Side-chain swaps in a minibinder against bacterial general stress protein 26

The starting design was a 65-residue minibinder with three helices, which lay against strands, loops and a helical patch of bacterial general stress protein 26. All structures and binding effects here come from computation, not measurement, and may be mistaken.

Target sequence: MDQTTALRLSRELIAAVPAAYLTTINAGVDFPETRAMLNLRNPALYPGLAAVFAGFGDDLGTYFSTNTSSPKVGQVTADPRACVYYCQPSDWHGLTLQGRLELVEDPALKAALWQPGWEMYYPAGVGDPDYALLRFRPVRAKFYHQLSVCTMDLAEHSA

Starting binder sequence: MTKKEKEIRDAAQEILEMAGDAPTYEEVEEKVEKALEEYADDLKDFDEEDIEEVFDVVKDWFFLS

Co-folded model of the target and the binder:
């Protein structure tokens, strides 16, 4: 499978699935840790964000909202290496992204990614101290669909 | 936040704590459903629409926390 086809299918997979699976390094125990995260790139679930992601360009990067109080935020601060996995098992379709996370401090980005109704989780709104936004920048992808495999080195994208 | 929204948030927070860890998207719904059944007596004054909102709030809160 060529990279152009793998990249197109990767974007389609990301747009279709409800969750992203984020792996962080738990430095306290020196092992990786994986959990499901909200897939903000799914336009059926987050229609207001499609235009925001279109403005970031044509990369496979994403953002994750979480709680500052969550252990995963401390893990990212200690070691930014991460993996993001998307899959549709019924279609034998998977995408592994390897890269780095960073804690977003820019209030404009935090406001741009904010979803109506998140006051339920962050009562003080966009400025709630427990509202954290993580940015994921991939440097490598491994794609599979059916029995086809493709590994892609991703160009560094300035945000 | 309205009084009703606070009641929904408070119930959702209790249910989230009861549900425990759920490493996959598919497990989240099952764990929340089980926790709602265990919490049912505390939800007896909630109508169906409010219970559906509690479920949705807990489900998304899983992925944030």
């Amino acid at each position: 499978m060529d990279q152009t086809t793998a990249l197109r299918l990767s974007r389609e997979l990301i747009a279709a699935v409800p969750a992203a699976y984020l792996t962080t390094i738990n430095a306290g125990v020196d092992f990786p840790e994986t959990r499901a995260m909200l897939n903000l790139r799914n336009p059926a679930l987050y229609p207001g964000l499609a235009a925001v992601f279109a403005g970031f360009g044509d990369d496979l990067g994403t953002y994750f909202s979480t709680n500052t109080s969550s252990p995963k935020v401390g893990q990212v601060t200690a070691d930014p290496r991460a993996c993001v996995y998307y899959c549709q098992p019924s279609d034998w379709h998977g995408l592994t992204l390897q890269g780095r996370l960073e804690l977003v401090e820019d209030p404009a980005l935090k406001a741009a990614l904010w979803q109506p109704g998140w006051e339920m989780y962050y009562p003080a709104g966009v400025g709630d101290p427990d509202y954290a936004l993580l940015r994921f920048r991939p440097v490598r992808a491994k794609f599979y669909h059916q029995l086809s495999v493709c590994t892609m080195d991703l160009a560094e994208h300035s945000a | 936040m309205t009084k009703k929204e606070k009641e929904i948030r408070d119930a959702a927070q209790e249910i989230l704590e009861m549900a425990g860890d759920a490493p996959t998207y598919e497990e989240v719904e099952e764990k929340v459903e089980k926790a709602l059944e265990e919490y049912a007596d505390d939800l007896k004054d909630f109508d169906e629409e409010d219970i559906e909102e509690v479920f949705d709030v807990v489900k998304d809160w899983f992925f944030l926390s």

The binder's first helix brought Glu5 and Arg9 against the target's Met120, with Arg9 hydrogen bonding to its backbone. Tyr25, in the second helix, rested on the target's Pro18 and Ala19 and made a backbone hydrogen bond to its Tyr21. In the third helix, Val57 and Trp61 met the target's Tyr121, Phe63 covered the target strand from Ala36 to Leu38, and Leu64 sat among the target's Leu38, Ser65, Tyr121 and Tyr122. The binder's last two residues hydrogen bonded through their backbone to the target's Thr66, Asn67, Ser70 and Lys72. Each variant was made from, and compared with, the best design so far, called the template.

The first variant, M1R, E26D, W61F and F63H, was predicted to bind worse. It could not be placed reliably on the target. Shrinking the binder's Trp61 may have uncovered the target's Tyr121, and a polar histidine may have suited the nonpolar Ala36 to Leu38 stretch poorly, but neither swap was tested alone.

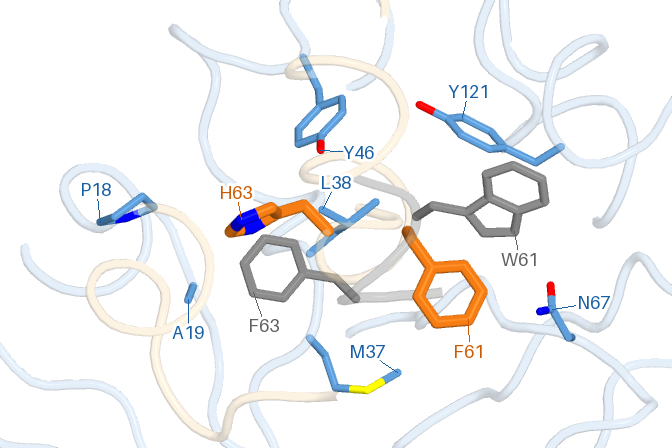
F63H and W61F laid onto the template's pose near the target's Met37, Leu38 and Tyr121, with old side chains gray, new ones orange and target residues blue. Only one of the repeated predictions is pictured each time, with dashes for its possible hydrogen bonds; the description keeps to bonds found in a majority of the models.

Y25K, E53L, L64S and S65R together were expected to reduce affinity. Again no dependable complex emerged. The binder had lost the ring that lay on the target's Pro18 and Ala19, along with the leucine beside its Leu38 and Tyr121, and either loss of nonpolar surface could have mattered.

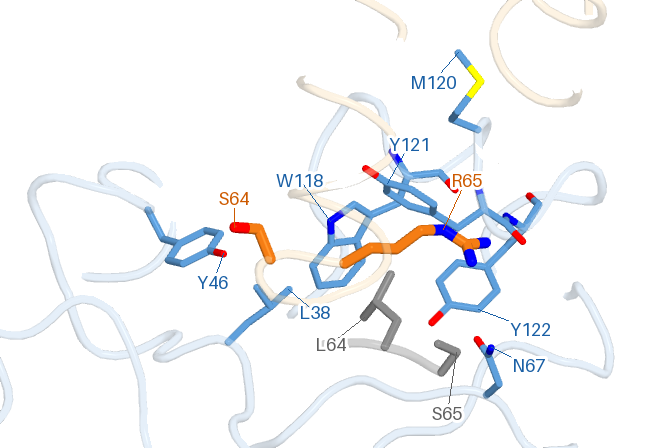
L64S and S65R laid onto the template's pose near the target's Leu38, Asn67, Tyr121 and Tyr122.

D60P alone was predicted to bind worse. The binder's Asp60 had only grazed the target's Leu38 and Tyr121, yet the variant had no clear binding mode. Proline lacks the amide hydrogen that a helix needs, so it probably distorted the third helix.

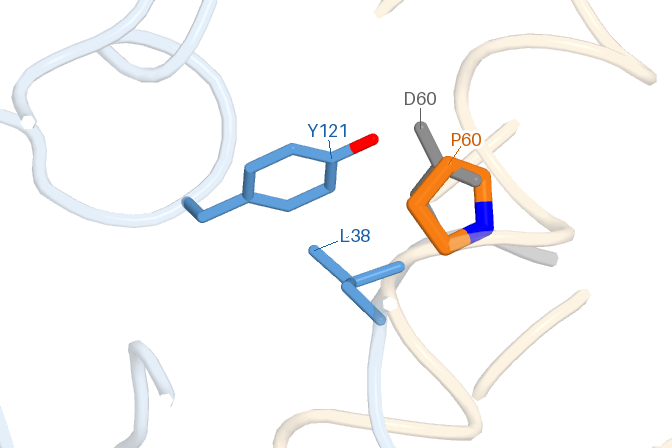
D60P beside the target's Leu38 and Tyr121.

The combination of M1L, E30Q, F63M and L64I was expected to enhance affinity, and it became the template. Leu1 settled against the target's Glu119 and Met120, which methionine had only brushed, while Met63 covered the same strand as phenylalanine had. Ile64 stayed against the target's Leu38 and Tyr121 and now touched Thr66, giving up Ser65 and Tyr122, and its backbone bonded to Lys72 in place of Asn67. Gln30 made no lasting contact. Elsewhere, the binder's Asp60 closed on the target's Leu38, but Val57 lost the target's Tyr121 and the terminal serine lost its bond to the target's Ser70. No single swap could be credited.

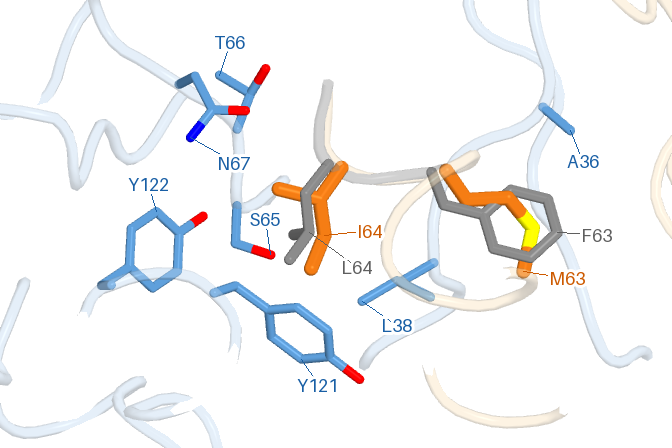
L64I and F63M among the target's Ala36, Leu38, Thr66, Tyr121 and Tyr122.

With L1V, E5D, P23I and S65G, predicted affinity was essentially unchanged, and the template was kept. The shorter Val1 and Asp5 drew back from the target's Glu119 and Met120. Meanwhile Ile23 formed a backbone-to-backbone hydrogen bond with the target's Ala36, Gly65 bonded to its Ser70 as well as Lys72, and Val57 regained its Tyr121. Gains and losses may have cancelled.

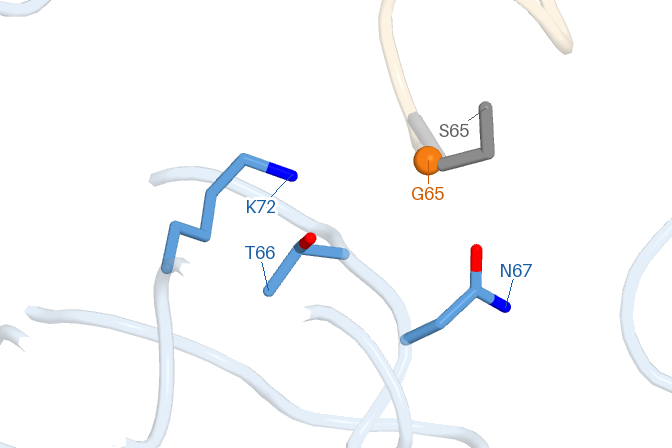
S65G near the target's Thr66, Asn67 and Lys72.

P23V by itself was predicted to bind far better and was carried forward. The binder's loop proline had only skimmed the target's Tyr21 and Ala36, whereas valine paired its backbone with that of Ala36. The binder's Val57 also returned to the target's Tyr121. Replacing proline frees a backbone NH, which plausibly let the loop bond to the target strand. Isoleucine had made the same bond, so its benefit may have been masked by the accompanying swaps.

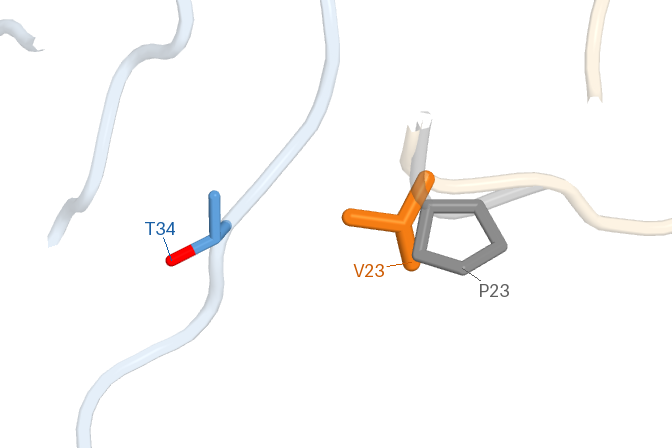
P23V next to the target's Thr34.

Tried on this template, D60P was expected to reduce affinity sharply. The binder's Asp60 had been resting on the target's Leu38, and with proline there the complex became uncertain, again consistent with a disrupted helix.

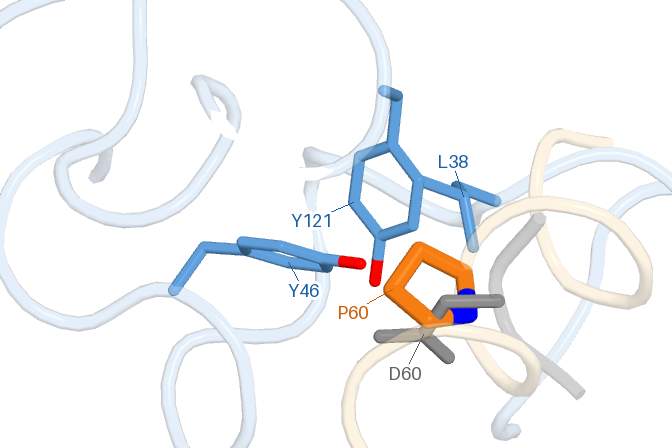
D60P laid onto the template's pose near the target's Leu38, Tyr46 and Tyr121.

D56N left predicted binding about the same and was not adopted. Both side chains only brushed the target's Tyr121, so the charge at this edge of the binder seemed to matter little.

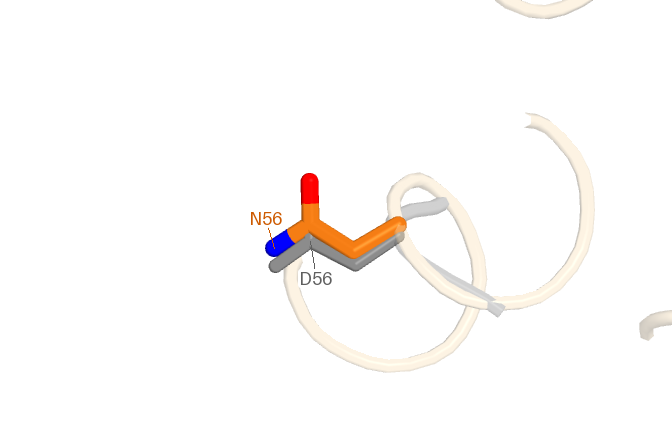
D56N, with no target residue close enough to be drawn.

A variant with L1Q and D60M was predicted to bind much worse. No trustworthy placement was found. It altered the binder's contacts with the target's Glu119 and Met120 at one end and Leu38 at the other, and the two effects could not be separated.

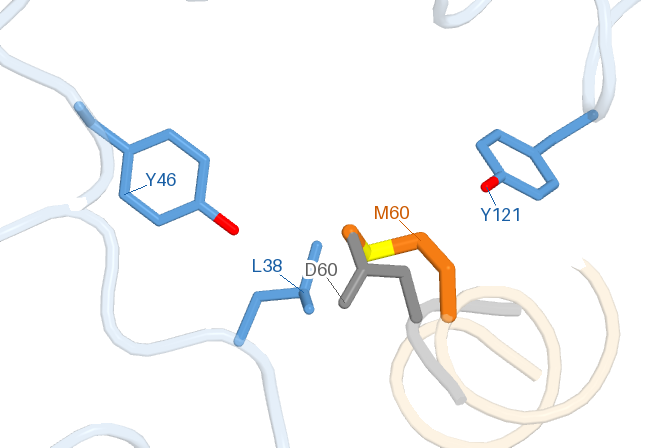
D60M near the target's Leu38, Tyr46 and Tyr121.

L1D, R9E, E26Q and D56E were expected to reduce affinity greatly. The position of the binder was left unresolved. Arg9 had donated a hydrogen bond to the backbone of the target's Met120 and leaned on its Pro123, and glutamate cannot normally act as such a donor. New acids near the target's Glu119 may also have been repelled.

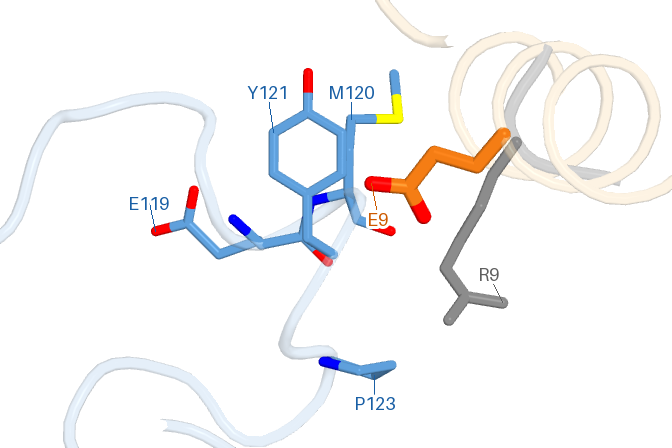
R9E laid onto the template's pose near the target's Glu119, Met120, Tyr121 and Pro123.

Much worse binding was predicted for Q13L, D56N, V57I and W61F. This variant also lacked a convincing complex. D56N had been neutral alone and Gln13 had no stable contact, which pointed tentatively to the binder's Val57 and Trp61, both of which had lain against the target's Tyr121.

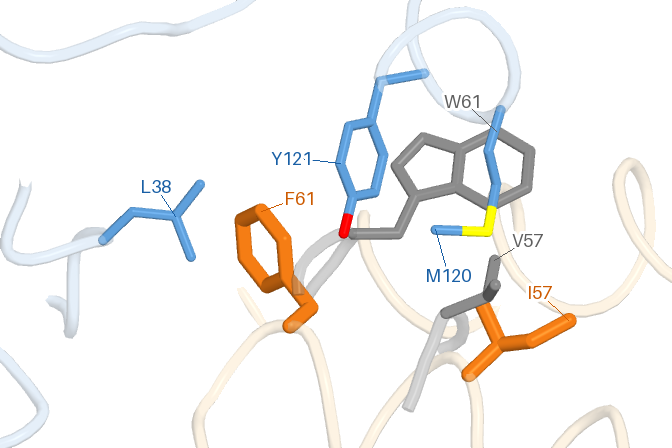
V57I and W61F near the target's Leu38, Met120 and Tyr121.

The set E5R, R9A, V23R and E26G was predicted to bind far worse. Its arrangement on the target was uncertain. Both first-helix side chains on the target's Met120 had changed, with alanine unable to make Arg9's hydrogen bond. A long, charged arginine might also have unsettled the binder loop paired with the target's Ala36.

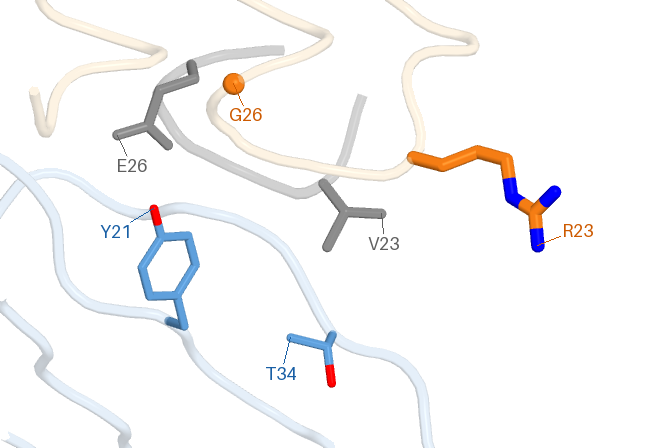
V23R and E26G laid onto the template's pose near the target's Tyr21 and Thr34.

V28I with D42G was expected to enhance affinity, and this variant became the template. Both swaps lay in the binder's second helix, where Ile28 grazed the target's Ala36 just as valine had and position 42 stayed out of contact. The binder's Asp60 newly reached the target's Tyr121, hinting at a small shift, but the contacts did not really explain the gain.

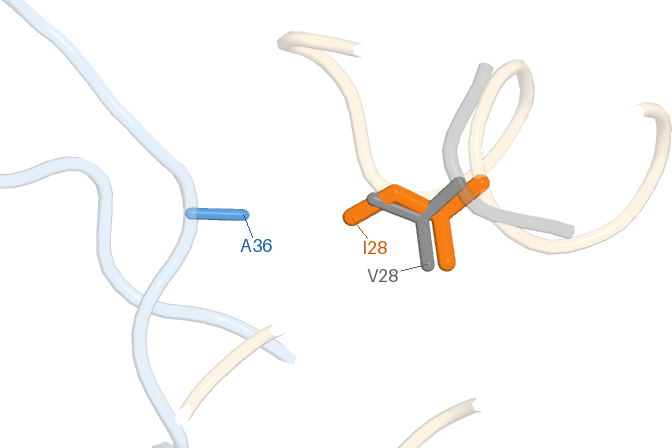
V28I beside the target's Ala36.

The single swap I64H was predicted to bind much worse. Histidine kept the target's Leu38, Tyr121 and Tyr122, reached its Trp118, and hydrogen bonded to its Ser65 and Tyr122. However, it gave up the side-chain contact with the target's Thr66 and the backbone bond to Lys72, and the binder's Asp60 slipped off Tyr121. The new bonds apparently did not repay burying a polar ring in a largely nonpolar pocket.

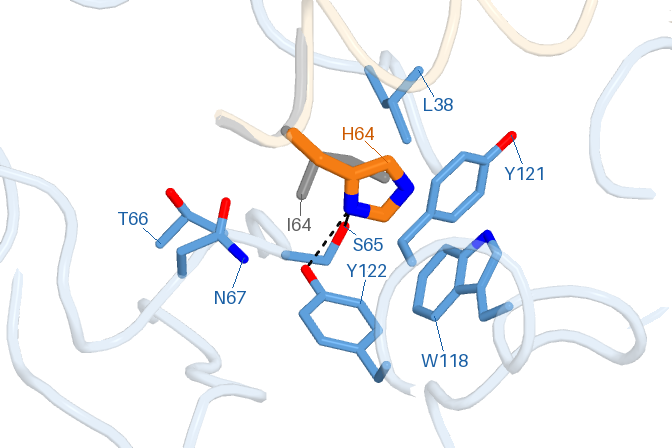
I64H among the target's Leu38, Ser65, Thr66, Trp118, Tyr121 and Tyr122.

F62Y made no appreciable difference to expected affinity, so the template stood. Neither ring on the binder engaged the target, and although Asp60 lost touch with the target's Tyr121, that appeared to cost little.

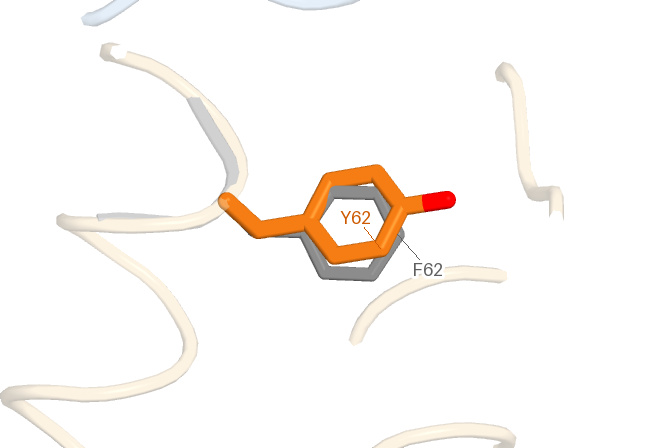
F62Y, with no target residue near enough to be shown.

For L1Y, E53D, I64F and S65N, a large drop in affinity was predicted. The variant found no well-defined seat. Phenylalanine may have been too bulky for the space that the binder's Ile64 had filled between the target's Leu38, Thr66 and Tyr121, though the other swaps could have contributed.

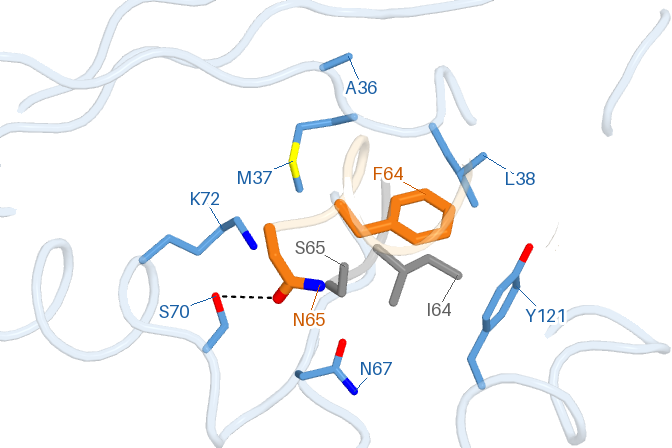
I64F and S65N near the target's Leu38, Asn67, Ser70, Lys72 and Tyr121.

V57L, D60Q, I64T and S65W were predicted to bind far worse. Leu57 kept valine's contacts, Gln60 hydrogen bonded to the target's Tyr121, Trp65 spread over its Asn67, Ser70 and Pro71, and Met63 paired with the backbone of its Leu38. But the smaller, more polar Thr64 held only the target's Thr66, and the binder's Val23 lost its bond to the target's Ala36. Those losses probably outweighed the additions.

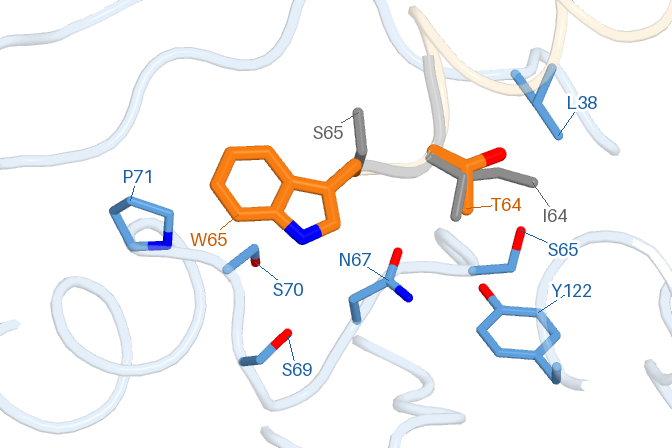
I64T and S65W near the target's Leu38, Asn67, Ser70, Pro71 and Tyr122.

The swaps L1K, D60Y, I64V and S65N were expected to reduce affinity markedly. Tyr60 entered the pocket lined by the target's Leu38, Trp118, Tyr121 and Tyr122, hydrogen bonding to its Ser65 and Tyr122, while Val64 retreated to its Thr66 and Asn67. Lys1 left the target's Glu119 and Met120, and Trp61 came off its Tyr121. New contacts from the binder's Ile8, Arg9 and Asn65 did not make up the difference. As with His64, a ring with a polar group seemed a poor substitute for isoleucine in this pocket.

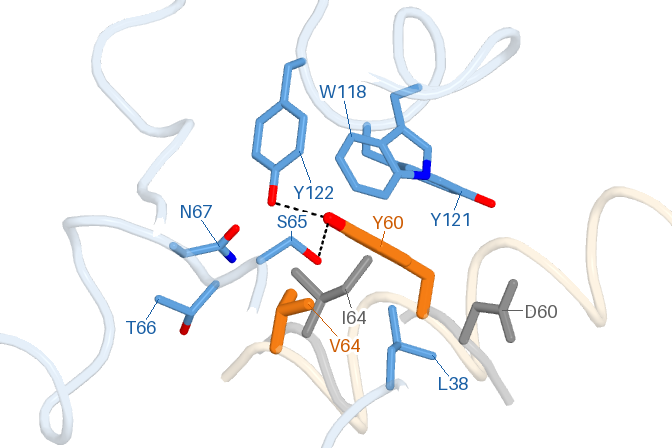
I64V and D60Y among the target's Leu38, Thr66, Asn67, Trp118, Tyr121 and Tyr122.

D60P paired with W61L was predicted to bind much worse. No reliable complex was obtained. Both binder positions had touched the target's Tyr121, but proline had already been unfavorable alone, so leucine's part remained unknown.

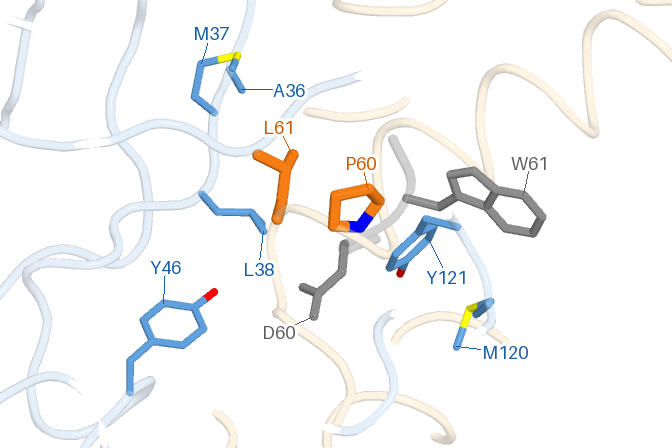
D60P and W61L near the target's Leu38, Met120 and Tyr121.

The best design overall was the template that emerged from V28I and D42G, also carrying M1L, P23V, E30Q, F63M and L64I. It was predicted to bind far better than the start, with a confidently modelled interface in which its Val23 also rested on the target's Thr34.

Final binder sequence: LTKKEKEIRDAAQEILEMAGDAVTYEEIEQKVEKALEEYADGLKDFDEEDIEEVFDVVKDWFMIS

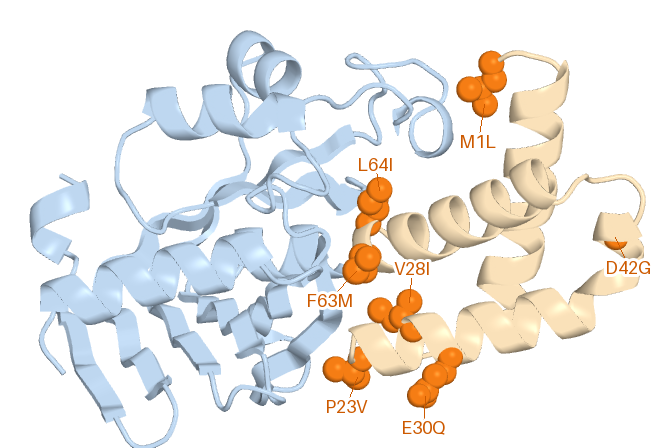
The final complex, with the target pale blue, the binder pale orange and side chains that differ from the start as orange spheres.

The predictions favored a binder with a branched aliphatic side chain at position 64, filling the pocket by the target's Leu38, Tyr121 and Tyr122 while its backbone bonded to Thr66 and Lys72. They also favored valine over proline at binder position 23, allowing backbone pairing with the target's Ala36. With less certainty, since these positions changed only in combinations, they favored the binder's Leu1, Glu5 and hydrogen-bonding Arg9 around the target's Met120, Val57 and Trp61 on its Tyr121, Tyr25 over its Pro18 and Ala19, and a nonpolar Met63 along its Ala36 to Leu38. Binder positions 56 and 62 tolerated conservative swaps. The predictions argued against proline at position 60 and histidine at 64, and more tentatively against small or bulky replacements at 64 and new acids near the target's Glu119. Extra hydrogen bonds did not appear to help when they came at the expense of the nonpolar fit in the pocket.